# Editing a nanobody against a CHC2 zinc finger domain-containing protein

Target, a bacterial CHC2 zinc finger domain-containing protein (possibly one domain of it): MARIPDSEIERLRVEVSLARLVEASGVKLVQRGAEMVGACPFHADDTPSLSVSVAKNLFRCFGCDAGGGPIDWMMKREGVSFRHAVELLR

Starting nanobody, numbered sequentially along the chain: EVQLQASGGGFVQPGGSLRLSCAASGYFSYYFYMGWFRQAPGKEREFVSAIRINKSRKTYYADSVKGRFTISRDNSKNTVYLQMNSLRAEDTATYYCAPSAFKPRLDDEEYYAYWGQGTQVTVSS

Here is the predicted structure of the unmutated complex.
Amino acid sequence: MARIPDSEIERLRVEVSLARLVEASGVKLVQRGAEMVGACPFHADDTPSLSVSVAKNLFRCFGCDAGGGPIDWMMKREGVSFRHAVELLR
Amino acid sequence: EVQLQASGGGFVQPGGSLRLSCAASGYFSYYFYMGWFRQAPGKEREFVSAIRINKSRKTYYADSVKGRFTISRDNSKNTVYLQMNSLRAEDTATYYCAPSAFKPRLDDEEYYAYWGQGTQVTVSS
Repeated sequence: MARIPDSEIERLRVEVSLARLVEASGVKLVQRGAEMVGACPFHADDTPSLSVSVAKNLFRCFGCDAGGGPIDWMMKREGVSFRHAVELLR
Repeated sequence: EVQLQASGGGFVQPGGSLRLSCAASGYFSYYFYMGWFRQAPGKEREFVSAIRINKSRKTYYADSVKGRFTISRDNSKNTVYLQMNSLRAEDTATYYCAPSAFKPRLDDEEYYAYWGQGTQVTVSS
């Protein structure tokens, strides 16, 4: 199976709004300085441990090992491979 | 843009050693794992090793390299290293590093979204 072109991967990483994906998952994001914060959906979380950088289009969770860009978010949220996540984001 | 630069490859005789480096630009703190994979001509990429970064240290190795390869990190330099000892001809490959956001599949290349340029390791007598 052919690998997905690097240019398509870069396009998705830059052009798919991570903040929008995060909010579509039911996570309320609140601006906190240069980043937005919310409750991480990937672990039990009574405090906001998920941080999203709009400028970098990246997330990280201080409470668990979740982090990356929109493709990584989709892979983790849906439990799917990189290729499947790319298809879902097209 | 996330840029991953693997370096330190070269030509070495069997039994020799090399140390690979993987430097990541400005986005290092948004990932919690770095993995090394290798690919020989005509073969699929195969997992070599992974290390947890930006949190407490954890390391993972493919069975074929356990005891010979050691993965390490220097978070202050945003760099991961692979010390390769007791090299064999079958270790000849292009070595790639990639970040991962998905721990359960650290040994599966299909769960790594971004790859840097590889560095060539050639083990020959």

All structures and binding effects described here, however plausible, are computed and not measured.

## S29→A/Y30→N

The CDR1 mutant S29→A/Y30→N is predicted to weaken binding and yields no reliable pose. In the parent sequence, S29 hydrogen-bonds to target R60, while Y30 hydrogen-bonds to target E35 and lies against S53, K56, L58, F59 and R60. Alanine lacks a hydroxyl and asparagine cannot cover a ring's surface, so either edit could be responsible.

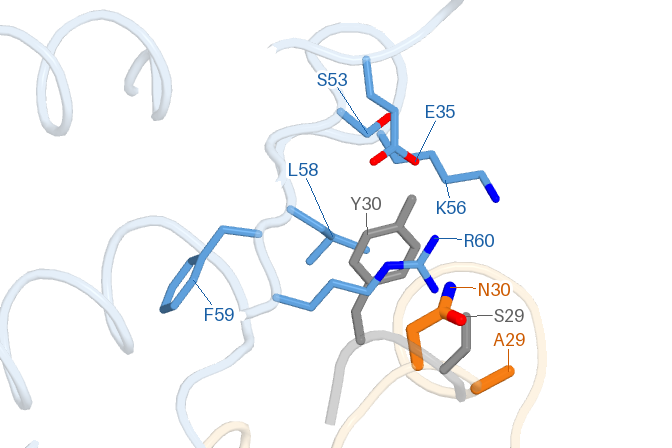
S29→A/Y30→N laid onto the parent's pose near target E35, L58 and R60, with old side chains gray, new ones orange and target residues blue. The close-ups each come from a single predicted structure, whose polar contacts are dashed; some don't hold up in repeat predictions, and the text doesn't count them.

## A113→S

In CDR3, A113→S leaves predicted affinity essentially unchanged. Serine keeps alanine's contact with target F82 and adds a hydrogen bond to D72. That bond may only repay the cost of taking the hydroxyl out of water.

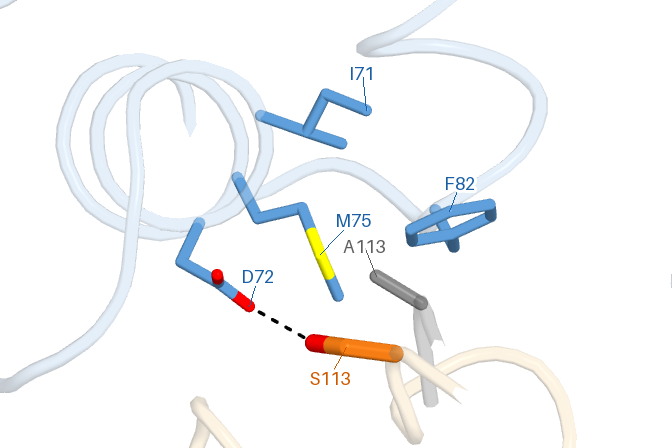
A113→S beside target D72 and F82.

## D108→N/A113→S

D108→N/A113→S performs on a par with the parent sequence in silico. CDR3 position 108 has no lasting target contact as either residue. S113 again meets target D72 and F82, and its backbone bonds to R13, while binder Y114 loses target I9. Neither edit is kept.

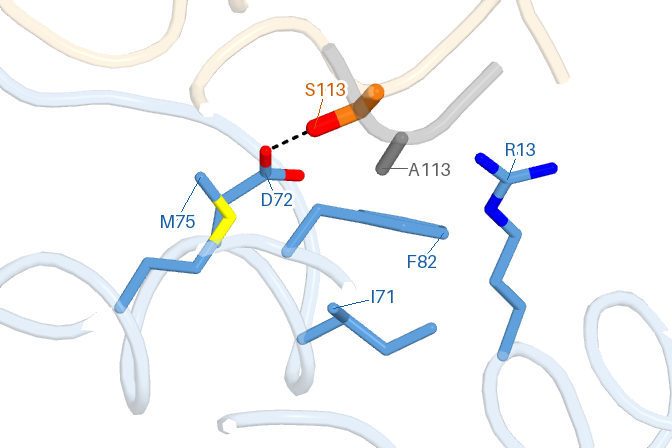
A113→S among target R13, D72 and F82.

## Y27→F/K55→I

Y27→F/K55→I is expected to reduce affinity sharply, and the mutant cannot be placed with confidence. Y27 in CDR1 rests on target K56 and L58, and phenylalanine preserves its ring. K55 in CDR2 forms a salt bridge with target D65 and a hydrogen bond to the C64 backbone. An isoleucine side chain can do neither, making it the likelier culprit, though it is not tested alone.

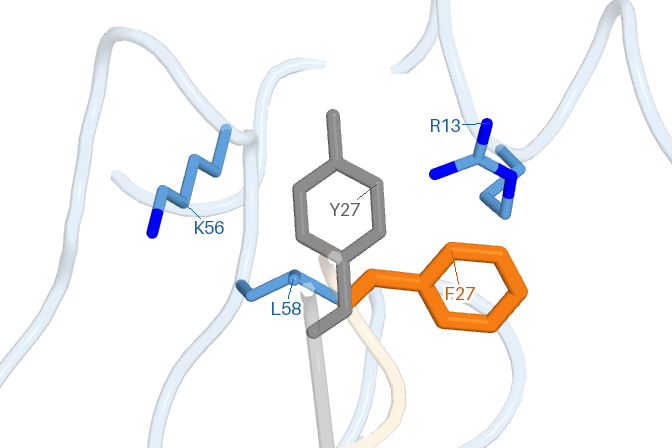
Y27→F near target K56 and L58.

## A101→K/Y111→I

The CDR3 pair A101→K/Y111→I underperforms badly in silico, with no dependable pose. A101 sits against target D72, and Y111 covers target M75, V80 and S81. Lysine might complement the aspartate but may be too long for the space, while isoleucine gives up a broad aromatic face.

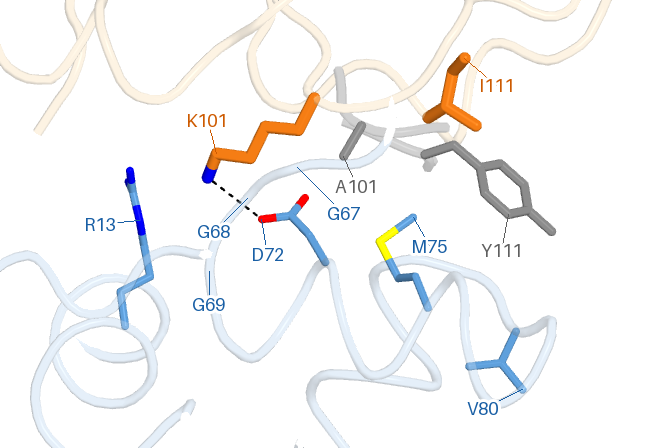
A101→K/Y111→I near target D72, M75 and V80.

## Y27→G/S29→D

Y27→G/S29→D is predicted to strengthen binding and becomes the parent sequence. Where S29 offered a hydrogen bond, D29 forms a salt bridge with target R60 and also bonds to it through its own backbone. G27 only grazes target L58, giving up tyrosine's packing on K56 and L58. Elsewhere, binder Y30 gains packing on target E35, while Y111 and Y114 lose target M75 and I9, respectively. The new charge pair is a plausible source of the gain, although the edits arrive together.

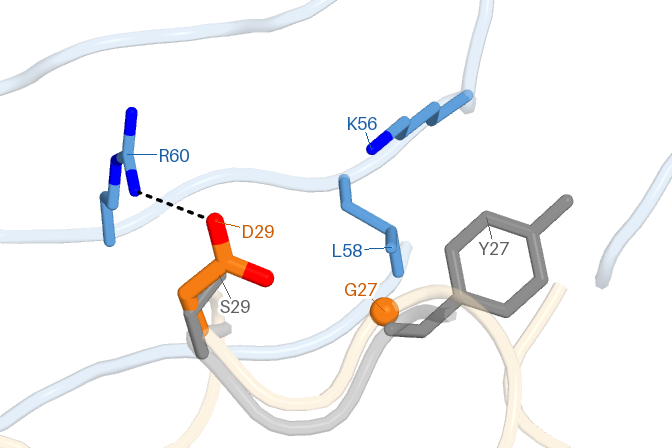
Y27→G/S29→D facing target K56, L58 and R60.

## F102→E

F102→E, in CDR3, is expected to reduce affinity. Phenylalanine lies on target M75 and K76, whereas glutamate retains only K76 and forms no salt bridge with it. Binder Y31 also loses target G67. This patch appears to value nonpolar surface over an opposite charge.

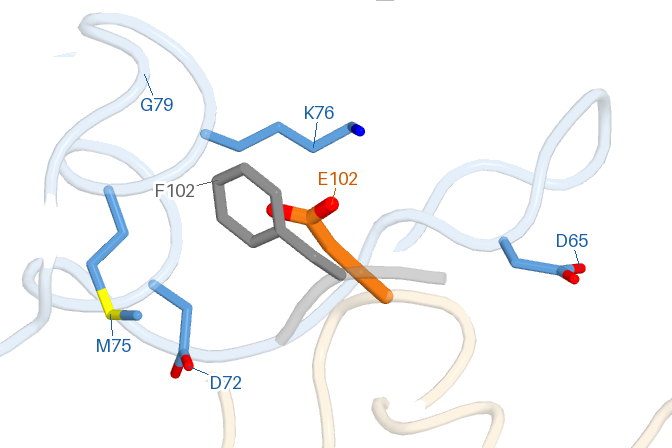
F102→E beside target M75 and K76.

## Y111→H

With Y111→H, the nanobody underperforms in silico. The smaller, more polar ring trades target V80 and S81 for M75, and binder Y30 and Y31 lose their packing on target E35 and G67, respectively. Histidine probably covers this surface less well than tyrosine.

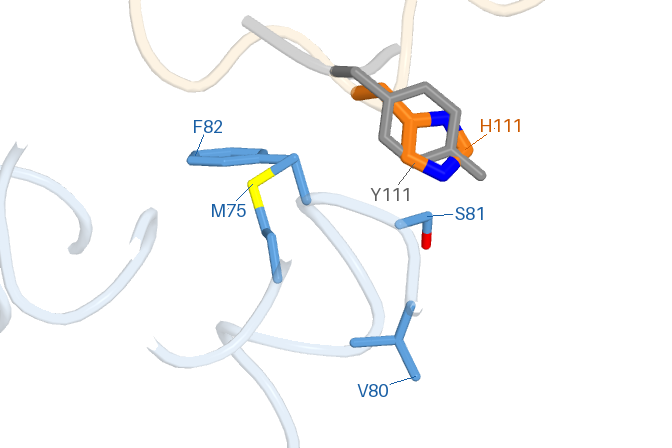
Y111→H near target M75, V80 and S81.

## P104→D

The CDR3 edit P104→D is predicted to strengthen binding and is carried forward. Neither residue touches the target consistently, so the contacts do not explain the result. Altered loop flexibility or longer-range electrostatic attraction is conceivable.

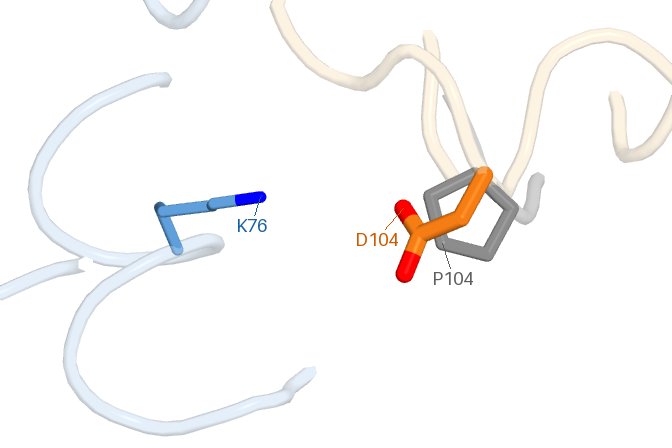
P104→D shown with target K76.

## Y31→D/R52→K

A large drop in affinity is expected for Y31→D/R52→K, which has no trustworthy pose. Y31 in CDR1 lies over target G67 and G68 and hydrogen-bonds to D72, so aspartate removes a ring and brings like charges together. R52 in CDR2 forms a salt bridge with target D65, and lysine keeps the charge but has less reach. Both edits may contribute.

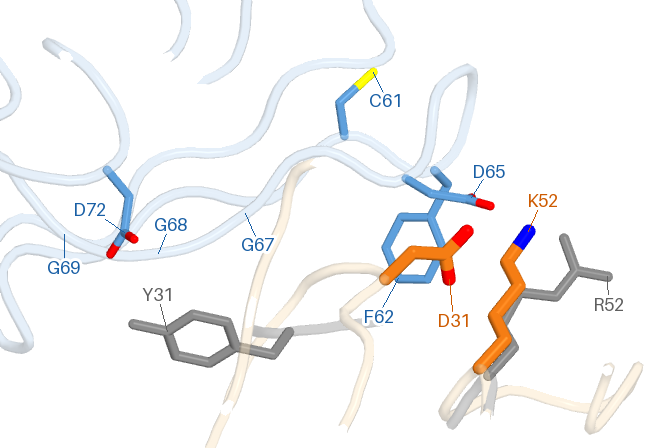
Y31→D/R52→K laid onto the parent's pose near target D65, G67, G68 and D72.

## G27→Y

Restoring tyrosine with G27→Y makes no appreciable difference to predicted binding, so glycine stays. The ring brushes target R13 and does not return to L58, and binder E1 no longer sits near the like-charged target E10. This neutral reversal suggests that D29 supplied the earlier gain from Y27→G/S29→D.

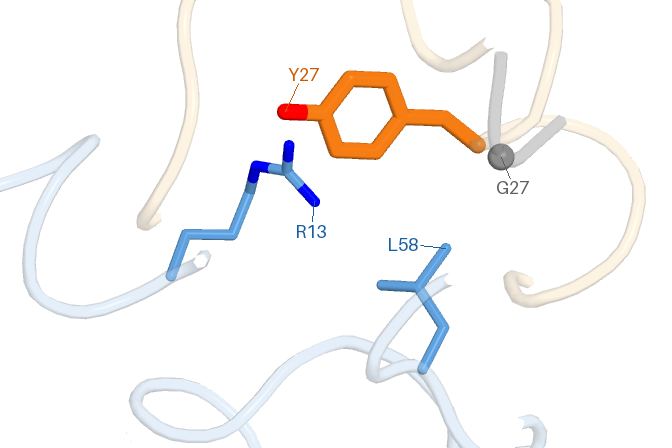
G27→Y with target R13 and L58.

## F32→M

F32→M, in CDR1, is predicted to weaken binding greatly. Phenylalanine spans target R60, C61, F62, D65 and A66, but methionine reaches only D65. Binder D29 loses its backbone bond to target R60, R52 its salt bridge with D65, and K55 its bond to the F62 backbone. Although binder A101 picks up target A66 and G67, the pattern suggests that a rigid ring here supports the surrounding polar network.

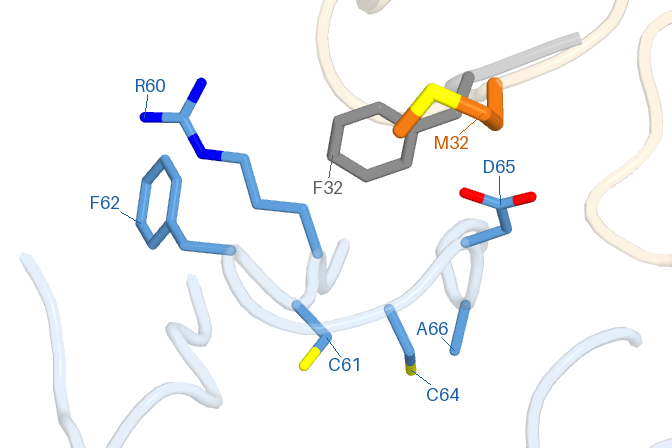
F32→M against target R60, C61, F62, D65 and A66.

## G27→L

G27→L outperforms the parent sequence in silico and replaces it. Leucine packs against target L58, which glycine hardly reached, and binder framework residue V2 gains contact with target R13. Pairing two aliphatic side chains probably buries nonpolar surface that the restored tyrosine missed.

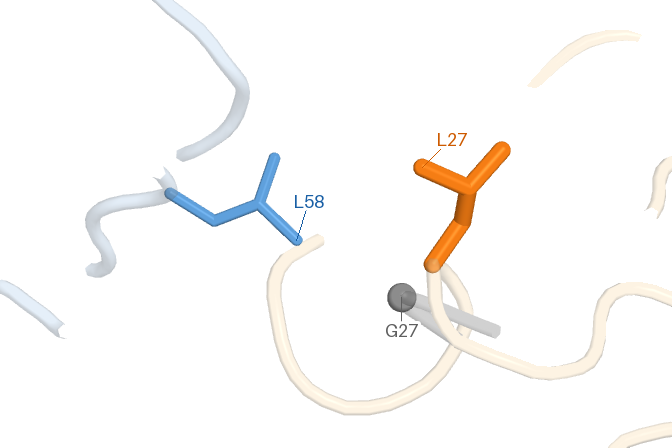
G27→L beside target L58.

## F32→Y/K55→R

F32→Y/K55→R is expected to enhance affinity, and both edits are retained. Y32 stays on target D65 and A66 and exchanges its other packing for a hydrogen bond to the C61 backbone. R55 keeps the salt bridge with target D65 and bonds to the backbone of C61, F62 and C64, where lysine reached only F62. Binder Y111 regains target M75, though framework R45 comes near the like-charged target R3. Both edits add hydrogen-bond donors suited to exposed backbone carbonyls, and their shares of the gain cannot be separated.

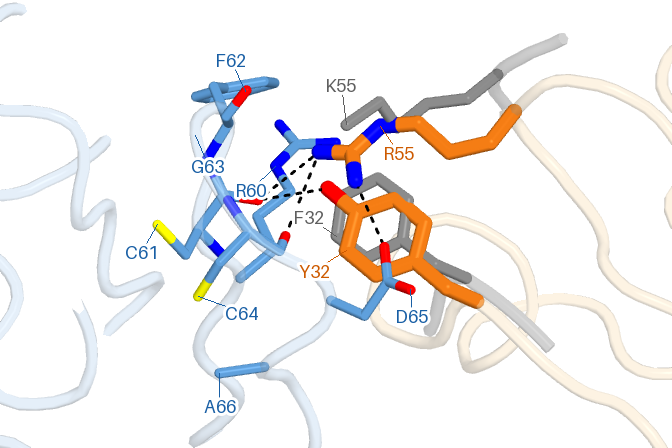
F32→Y/K55→R along target C61, F62, C64, D65 and A66.

## A101→I/Y112→E

For A101→I/Y112→E, binding is predicted to weaken severely, and no convincing pose emerges. In the parent sequence, the A101 backbone bonds to target K76, and its CDR3 neighbor Y112 lightly touches target M75 and F82. A branched side chain might crowd position 101, or glutamate might unsettle the loop beside those nonpolar residues.

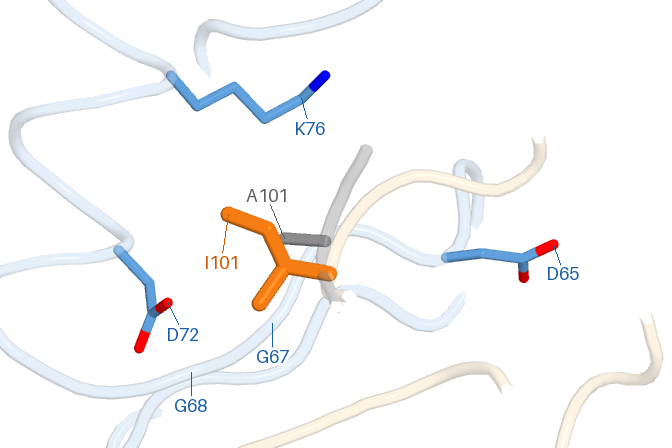
A101→I near target G67, D72 and K76.

## L27→Y

L27→Y underperforms in silico. Tyrosine leaves target L58 to lie against R13 and hydrogen-bond to it. Binder Y114 gains a bond to the target I71 backbone, while Y32 loses target A66. The extra hydrogen bonds apparently do not make up for the lost packing.

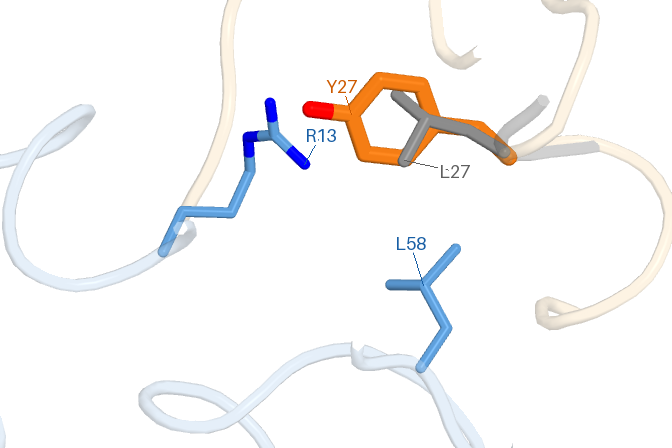
L27→Y with target R13 and L58.

## Y31→H/A113→W

Y31→H/A113→W is expected to reduce affinity substantially. H31 merely skims target G67, giving up tyrosine's packing on G67, G68 and D72 and its hydrogen bond to D72. W113 takes up a bond to D72 and touches target R13 and F82, but loses alanine's contact with I71. Binder L27 also leaves target L58, while R45 moves away from target R3. The loss could reflect weaker anchoring at 31, excess bulk at 113, or both.

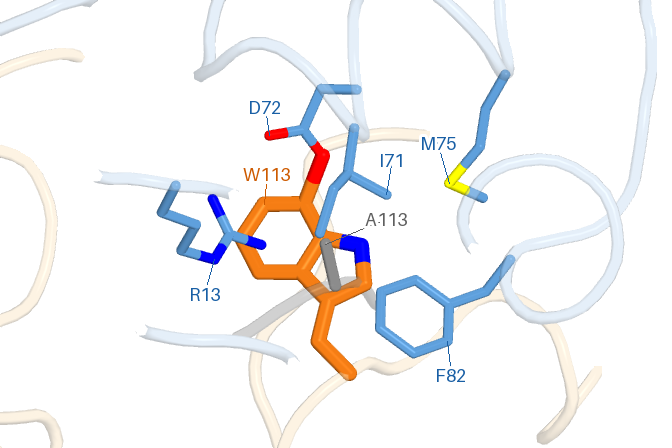
A113→W among target R13, I71, D72 and F82.

## A113→S

On the current parent sequence, A113→S is again neutral for predicted binding, and alanine stays. Serine preserves the packing on target I71 and F82 and adds a bond to D72. An additional hydrogen bond need not make a better design.

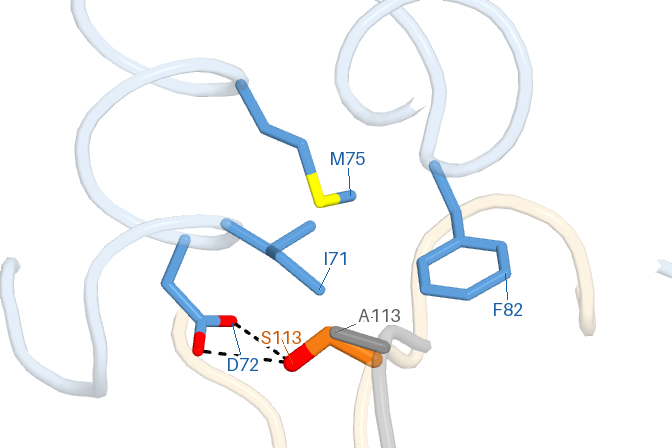
A113→S beside target I71, D72 and F82.

## Y31→L/Y32→L

Y31→L/Y32→L falls far short of the parent sequence in silico, with no credible pose. The tyrosines lie along target D65 to G68, with Y31 bonding to target D72 and Y32 to the C61 backbone. Leucine offers neither a flat face nor a hydroxyl, so the pair probably forfeits both shape fit and polar anchoring.

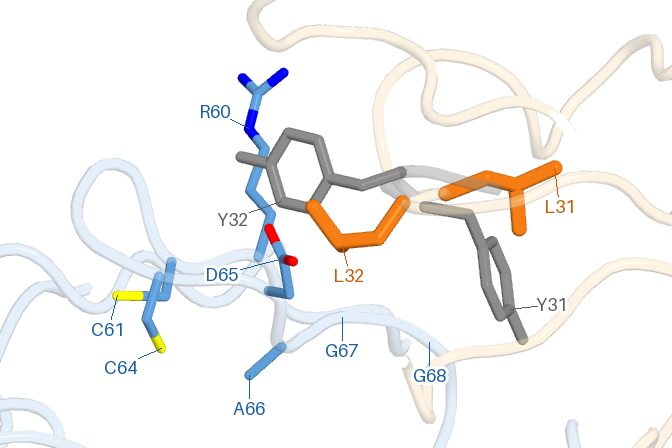
Y31→L/Y32→L near target C61, D65, A66, G67 and G68.

## The resulting design

The best design carries Y27→L/S29→D/F32→Y/K55→R/P104→D. It far outperforms the starting nanobody in silico, and its interface is modelled with confidence.

Its sequence: EVQLQASGGGFVQPGGSLRLSCAASGLFDYYYYMGWFRQAPGKEREFVSAIRINRSRKTYYADSVKGRFTISRDNSKNTVYLQMNSLRAEDTATYYCAPSAFKDRLDDEEYYAYWGQGTQVTVSS

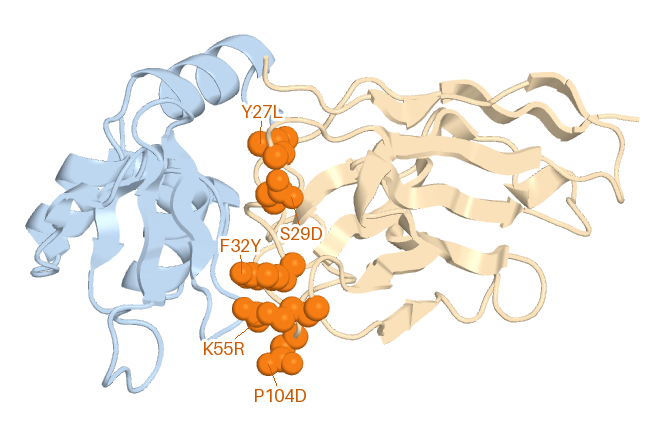
The whole final complex, with the target pale blue, the binder pale orange and the side chains that differ from the start as orange spheres.

## What this target wants from a binder

The predictions favor an aromatic CDR1 spread along the target's strand and loop from L58 to G68. Binder Y30 covers the strand and bonds to target E35, Y31 lies over the glycines and bonds to D72, and position 32 needs a ring, with phenylalanine and tyrosine both serving. The evidence is direct at 32 but comes from paired edits at 30 and 31. Beside these rings, the models prefer leucine at 27 against target L58 and probably aspartate at 29 near target R60.

Around target D65, the predictions favor positive charge and hydrogen-bond donors. Binder R52 and R55 supply salt bridges, Y33 adds a hydrogen bond, and R55 and Y32 engage the nearby target backbone.

In CDR3, the preferred residues are F102 and Y111 over the target surface from M75 to S81, alanine or serine at 113 against I71 and F82, and aspartate at 104 for reasons the contacts leave open. Alanine is the cautious choice at 101, since both larger replacements belong to mutants that fare poorly.

The predictions argue against replacing the contacting rings at 30 to 32, 102 and 111 with smaller, flexible or charged side chains, against removing the positive charge facing target D65, and against trading close packing for an extra hydrogen bond.